Target, the toxin component of a Mobiluncus mulieris toxin-antitoxin system: MSKIIPSAYKHGFTDADILCAWDNYVWQIVEVQEPPKVIRLGYDSKARALEVGGVFDSEDWLIIHAMKARKKYLQQVPMPVRGYLL

Starting nanobody: QVQLQESGGGLVQPGGSLRLSCAASGFTSSIKSMGWFRQAPGKEREFVAASRKSDGSTNYADSVKGRFTISTDNAKNTVYLQMNSLNSGDTAVYYCAADLSRKPYVLFPDDYIYWGQGTQVTVSS

Predicted structure:
């Protein structure tokens, strides 16, 4: 089960919003291979596009970051997939 | 921390069969799904098949349904791709990949964290 640490709440999103976007992401960006660190782009329960960052600690994901998705990440989504984020 | 090794590629005539294997080693308890992708020259890497570890559910690309079968041996941390009725459109490098997410359908390369080196499959008359 993914754990959300305090830094992920900085921008005011709830557990439910963060986990919705995290578990049902549209696109994943691998930022660091080892240990795995990713940014997931997905919609929260209120249909807001979020970027959610996590680090894998060999047993589960630690969610360390959550905010409205920024352009720098949305631009990395391939055109065929990008429609799912609009 | 997870290494994937493919084997079983080769040259085969149209209508023939091959079985690919992918052995996972290292920190394998974290793997949620294993899948196969392929890349033909000049094309993007495309999804072929995946198997979810938790319930054994499978998913296939439309172009391979009914011809390819993915299966697993969890005791060996190994996934297999049985490829039947091969045609020239199946010629590609086949890659094994491992997923660490709980997403039910992991259809894109970027869904997968770990990748094998690839094994060549060539279908020619």
């Amino acid at each position: 089960m993914s754990k959300i640490i305090p830094s992920a709440y900085k921008h005011g999103f709830t557990d439910a919003d963060i986990l919705c976007a995290w578990d049902n992401y549209v696109w994943q960006i691998v930022e660091v291979q080892e240990p795995p660190k990713v940014i997931r782009l997905g919609y929260d329960s209120k249909a807001r596009a979020l970027e959610v960052g996590g680090v894998f600690d060999s047993e589960d994901w630690l969610i360390i970051h959550a905010m409205k998705a920024r352009k720098k990440y949305l631009q990395q989504v391939p055109m065929p997939v990008r429609g799912y984020l609009l | 921390q997870v290494q994937l090794q493919e084997s079983g590629g080769g040259l085969v005539q149209p209508g023939g069969s091959l079985r690919l294997s992918c052995a996972a080693s290292g920190f394998t308890s974290s793997i949620k799904s294993m899948g196969w992708f392929r890349q033909a020259p000049g094309k993007e890497r495309e999804f072929v098949a995946a198997s979810r570890k938790s319930d054994g559910s499978t998913n296939y690309a439309d172009s391979v349904k009914g011809r390819f079968t993915i299966s697993t041996d969890n005791a060996k941390n190994t996934v297999y791709l049985q490829m039947n009725s091969l045609n020239s459109g199946d010629t590609a490098v086949y890659y094994c990949a491992a997923d660490l997410s709980r997403k039910p359908y992991v259809l894109f390369p970027d869904d997968y964290i770990y990748w094998g080196q690839g094994t060549q499959v060539t279908v020619s008359s």

The site spans the target's strand residues Trp27, Gln28, Phe56 and Trp61, loop residues including Tyr25, Pro36 and Ser58, and Asp23 on a helix. The nanobody meets it mainly through its CDR3 loop, helped by Phe27 and Ser30 in CDR1. Numbering is sequential along each chain rather than antibody-style, and every residue numbered 100 or above here belongs to the binder's CDR3.

All structures and binding changes below are computed predictions, not laboratory observations. Each design is built from, and compared with, the best one so far, called the parent sequence.

Q: What does K103Y+D110P do?

A: Predicted affinity falls sharply, and no reliable binding pose emerges. In the parent sequence, Lys103 rests against target Tyr25, while Asp110 touches Trp27 and hydrogen-bonds to Gln28 through its backbone. Proline lacks a backbone NH and could disrupt that pairing, though either change may be responsible.

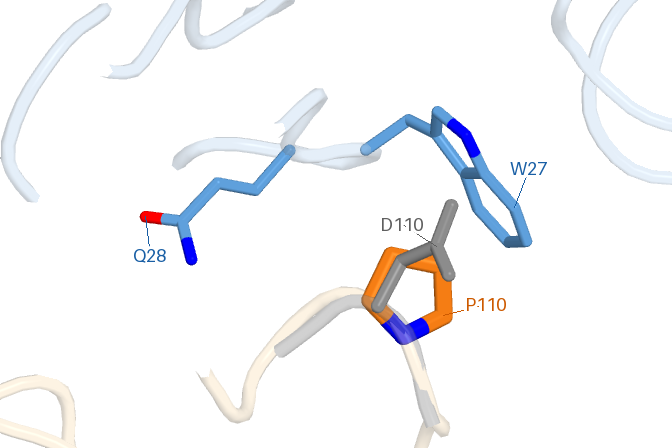
D110P beside target Trp27 and Gln28, with the old side chain gray, the new one orange and target residues blue. In every panel, a dashed line is a polar contact in that particular model; the description keeps to bonds found in a majority of the models.

Q: How does S30Y+D111S fare?

A: It underperforms badly in silico, with no convincing placement on the target. Binder Ser30 sat against target Phe56, and Asp111 hydrogen-bonded to Tyr25 and Gln28. Tyrosine may crowd the first spot, or serine may be too short to reach Tyr25.

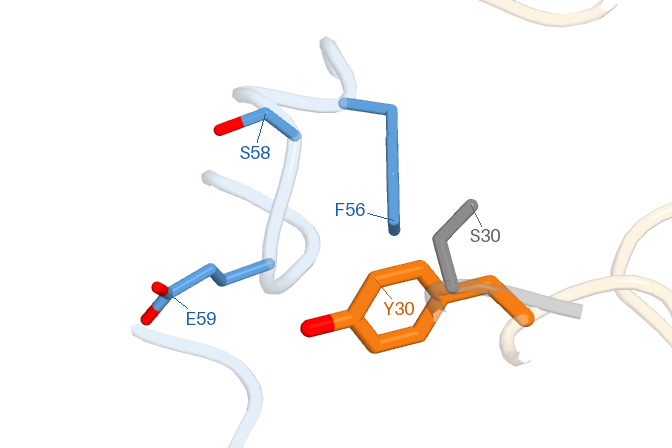
S30Y with target Phe56, Ser58 and Glu59.

Q: What about Y112S?

A: Predicted affinity drops steeply, and the pose becomes uncertain. Tyr112 only grazes target Gln28, so direct contacts don't explain this. Its ring may instead support the shape of CDR3.

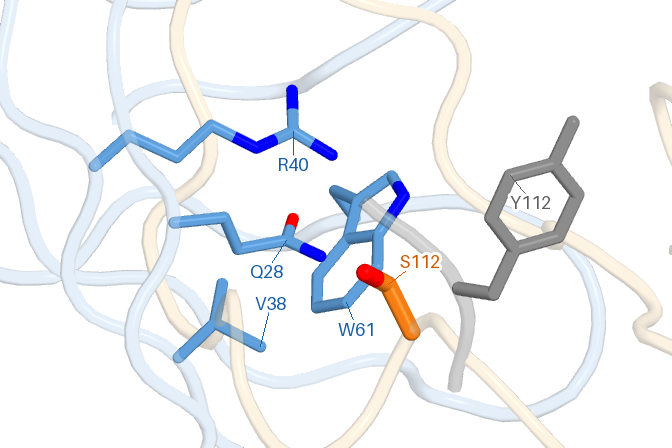
Y112S, laid onto the parent sequence's pose, near target Gln28, Val38, Arg40 and Trp61.

Q: What happens with D110L?

A: Predicted affinity holds about level. Leucine keeps the contact with target Trp27 and the backbone bond to Gln28, and also reaches Tyr25. Meanwhile, Phe108 loses Trp27 and Asp111 loses its bond to Gln28. Position 110 apparently needs no negative charge, but the change is not kept.

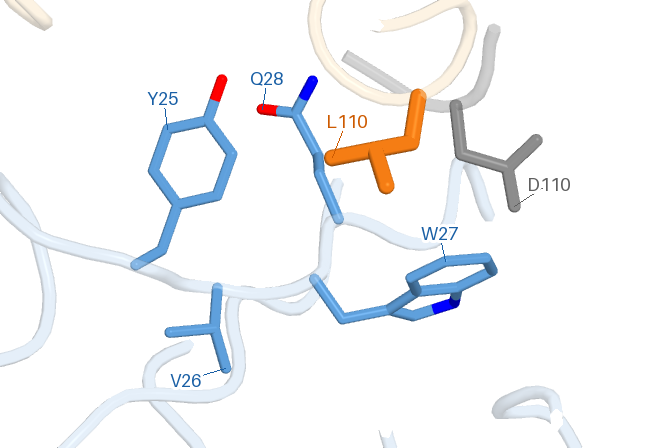
D110L alongside target Tyr25, Trp27 and Gln28.

Q: What comes of L100M+R102K+D110N?

A: This design outperforms in silico and becomes the parent sequence. Flexible Met100 keeps leucine's contacts with target Phe56 and Trp61 and extends to Pro36. Asn110, whose amide can donate a hydrogen bond, adds one to the backbone of Gln28. Lys102 only brushes Asp23, where arginine made a salt bridge. The added contacts may outweigh that loss, but no single change can take the credit.

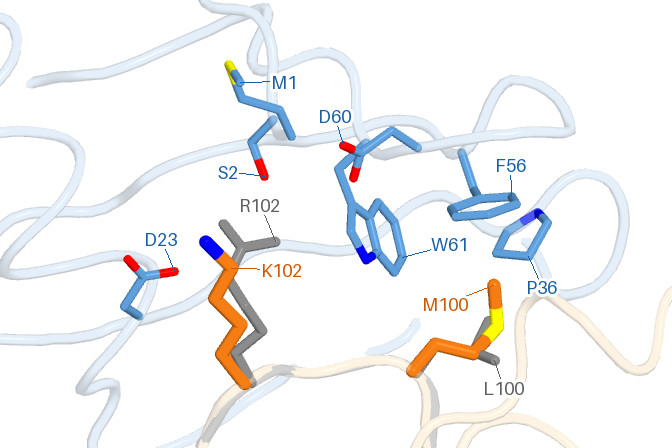
L100M and R102K with target Asp23, Pro36, Phe56 and Trp61.

Q: And K103Q?

A: It is essentially a tie in silico, so the parent sequence stays. Like lysine, glutamine lies against target Tyr25 and hydrogen-bonds to its backbone, suggesting that charge is optional here. Elsewhere, gains and losses are mixed: Lys102 forms a salt bridge with Asp23, for instance, while Met100 leaves Pro36.

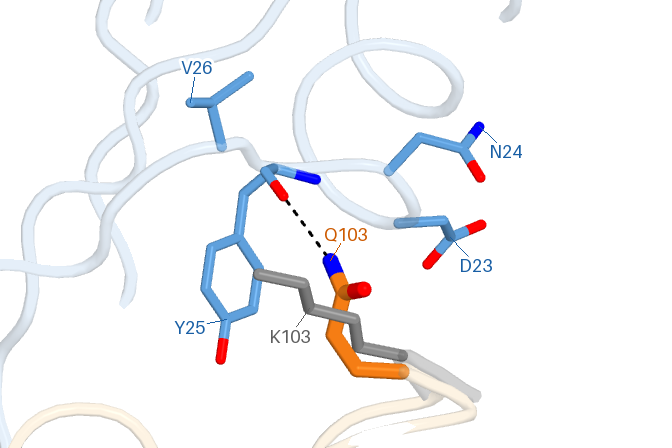
K103Q next to target residues Asp23 through Val26.

Q: How does K103Q+L107I compare?

A: Predicted affinity rises, and both changes carry forward. Gln103 keeps its hold on target Tyr25 and now touches Arg82. That arginine also gains a backbone hydrogen bond from Tyr105, contact with Phe108 and a salt bridge with Asp111, although Met100 slips off Pro36 and Phe56.

Since K103Q alone was neutral, L107I makes the difference in this background. Neither leucine nor isoleucine there touches the target consistently, so the new side chain may work by adjusting the loop's shape.

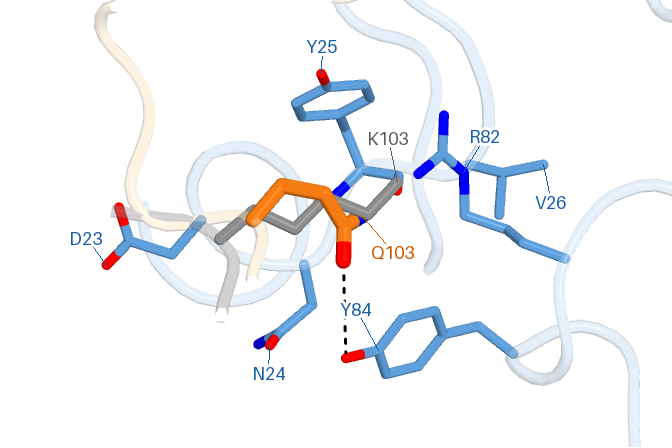
K103Q with target Tyr25, Arg82 and Tyr84.

Q: What is the effect of I113P?

A: The design underperforms by a wide margin in silico and has no dependable pose. Ile113 sat against target Pro36 and Trp61, a good match for a branched hydrophobic side chain. Proline probably fills that space poorly, and it also constrains the backbone.

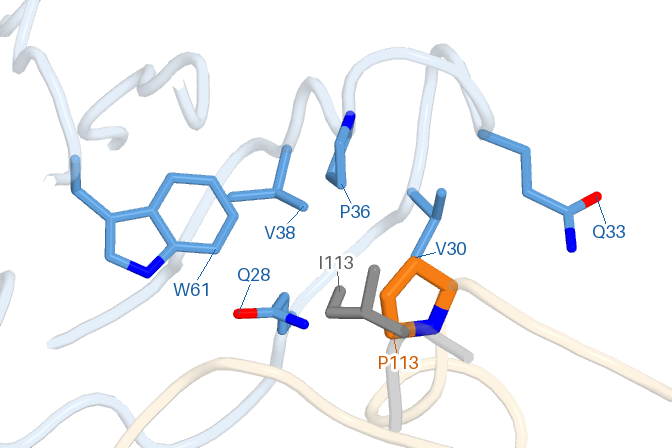
I113P among target Gln33, Pro36, Val38 and Trp61.

Q: Where does Q103W lead?

A: To a large fall in predicted affinity. Tryptophan still touches target Tyr25 and Arg82 and adds Asn24, but the hydrogen bond to the Tyr25 backbone is gone. A slender hydrogen-bond donor seems to suit this position better than a bulky ring, which also fits the earlier design containing Tyr103.

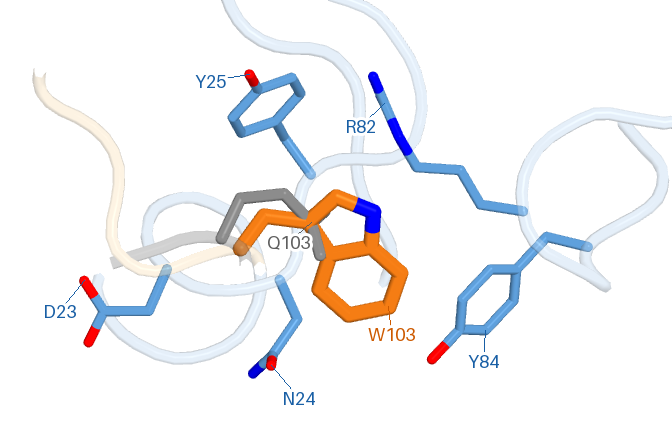
Q103W beside target Asn24, Tyr25 and Arg82.

Q: How about S101D+D111S+Y114L?

A: Predicted affinity plunges, and the model cannot place the binder with confidence. Ser101 lightly touched target Tyr25 and Arg40, Tyr114 lay against Pro36, and Asp111 linked Tyr25, Gln28 and Arg82. Serine cannot replace Asp111's salt bridge, making D111S a plausible culprit, though both designs containing it carry other changes.

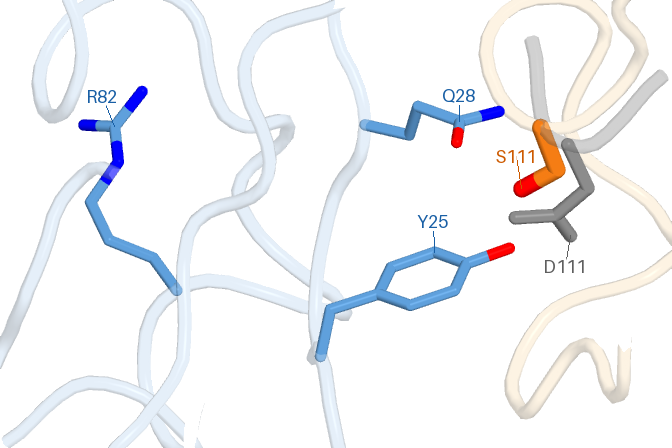
D111S with target Tyr25, Gln28 and Arg82.

Q: What does F27G+Y114W bring?

A: It underperforms heavily in silico. Binder Phe27 touched target Ser58, and glycine makes no lasting contact in its place. Trp114 meets Pro36 much as tyrosine did. Losing the CDR1 ring or enlarging position 114 could each be costly, and contacts gained by Met100, Ser101 and Ile113 do not compensate.

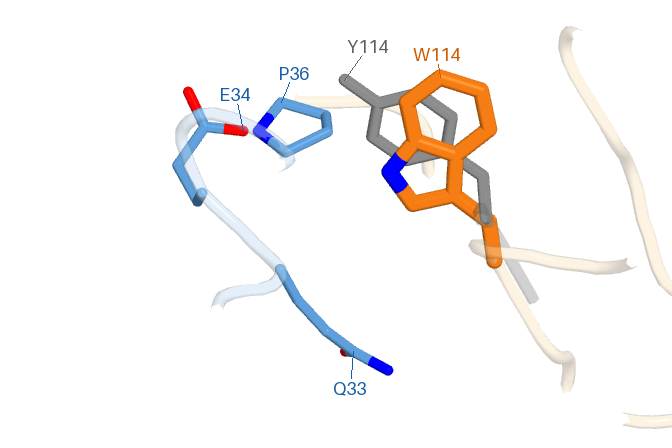
Y114W near target Gln33, Glu34 and Pro36.

Q: What follows from Y105F+F108W?

A: Predicted affinity falls. Phe105 lacks the backbone bond that Tyr105 made to target Arg82, and Trp108 keeps Trp27 and Val81 but loses Arg82. Gln103 and Asp111 let go of that arginine too. These aromatic swaps look conservative, yet together they undo the contacts around Arg82, which likely explains the decline.

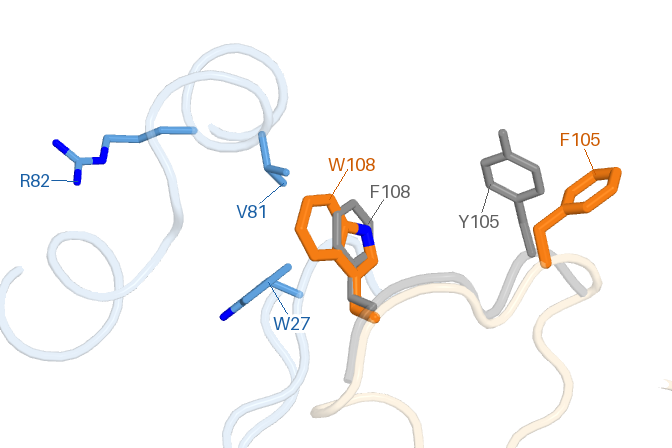
F108W and Y105F with target Trp27, Val81 and Arg82.

Q: How does Y114T do?

A: It outperforms in silico and takes over as the parent sequence. Threonine gives up tyrosine's contact with target Pro36 and makes no stable one of its own. However, Met100 and Ile113 both gain contact with Phe56, and the binder's framework Gln1 reaches Ser58. Removing the ring may let the binder settle more closely against that hydrophobic patch.

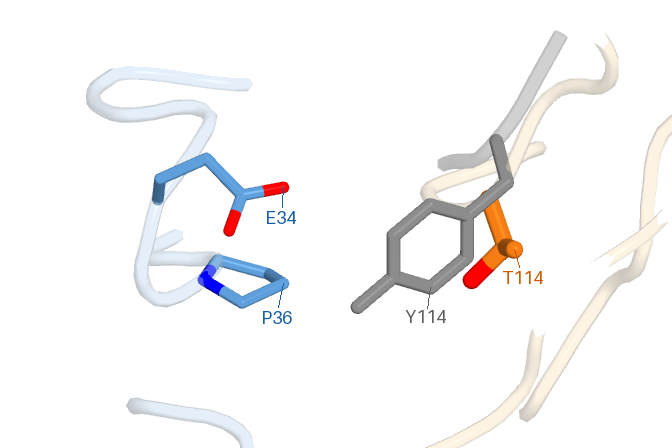
Y114T near target Glu34 and Pro36.

Q: What does Y105D+N110S yield?

A: A steep loss of predicted affinity, without a trustworthy pose. Tyr105 bonded to target Arg82 and Asn110 to Gln28, each through its backbone. Aspartate and serine could in principle do the same, so the contacts alone don't explain the result. A shift in loop shape is one possibility.

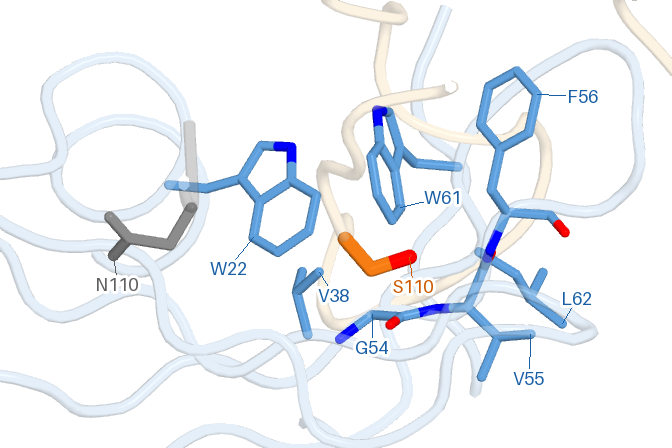
N110S, laid onto the parent sequence's pose, with target Val38, Phe56 and Trp61.

Q: And what of S101M?

A: This design underperforms severely in silico, leaving its position on the target unresolved. Ser101 nestles against target Tyr25, and the much longer methionine may not fit. The earlier design containing Asp101 is consistent with a need for a small, neutral residue.

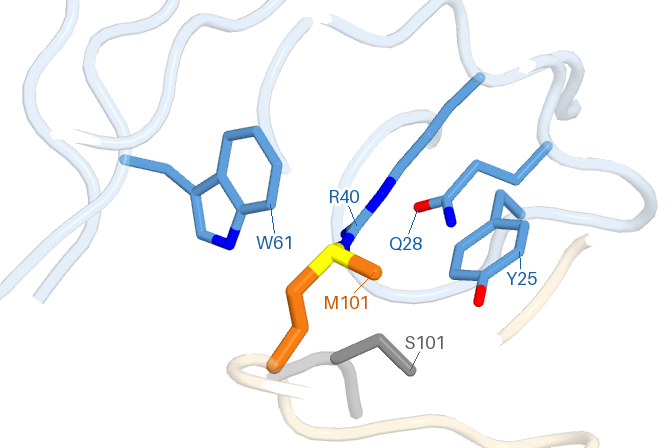
S101M among target Tyr25, Gln28, Arg40 and Trp61.

Q: What happens with S30P+F108D?

A: Predicted affinity falls a long way, and no credible pose is found. Binder Ser30 touched target Phe56 and hydrogen-bonded to the backbone of Glu59, while Phe108 lay against Trp27 and Arg82. Proline has no hydroxyl for such a bond, and aspartate puts a charge where a ring met Trp27. Either could account for the loss.

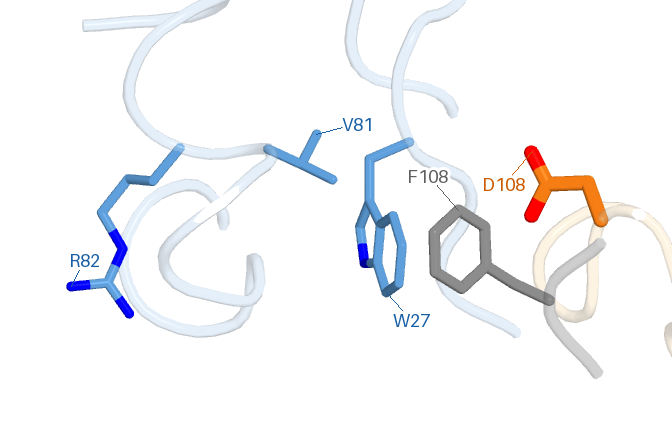
F108D with target Trp27, Val81 and Arg82.

The best design overall carries L100M+R102K+K103Q+L107I+D110N+Y114T. Its modelled interface is confident, and it far outperforms the starting nanobody in silico.

Final sequence: QVQLQESGGGLVQPGGSLRLSCAASGFTSSIKSMGWFRQAPGKEREFVAASRKSDGSTNYADSVKGRFTISTDNAKNTVYLQMNSLNSGDTAVYYCAADMSKQPYVIFPNDYITWGQGTQVTVSS

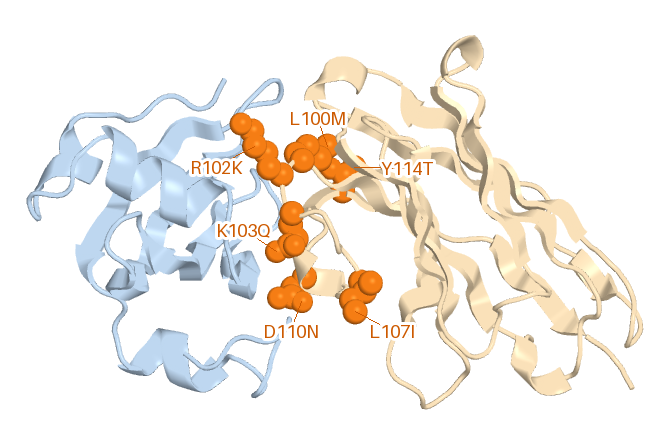
The final complex, with the target pale blue, the binder pale orange and side chains that differ from the start shown as orange spheres.

For this target, the predictions favor a CDR3 that joins a hydrophobic patch to a polar network. Met100 and Ile113 supply nonpolar side chains for target Phe56 and Trp61, with Ile113 also covering Pro36. Phe108 offers a ring to Trp27 and Arg82. On the polar side, the acidic Asp111 links Tyr25, Gln28 and Arg82, while the basic Lys102 pairs with Asp23. Target Tyr25 is best matched by a small Ser101 and a slender hydrogen-bond donor such as Gln103. Backbone bonds from Met100 to Trp61, Tyr105 to Arg82 and Asn110 to Gln28 tie the loop down, and the binder's Phe27 and Ser30 hold the edge near target Glu59.

Residues with little direct contact count too: the predictions favor isoleucine at 107, tyrosine at 112 and the compact threonine at 114. They argue against proline at 113, methionine at 101 and tryptophan at 103. Less certainly, because these changes came in combinations, they also discourage proline at 30 or 110, removing the rings at binder positions 27, 105 or 108, and giving up the acid at 111.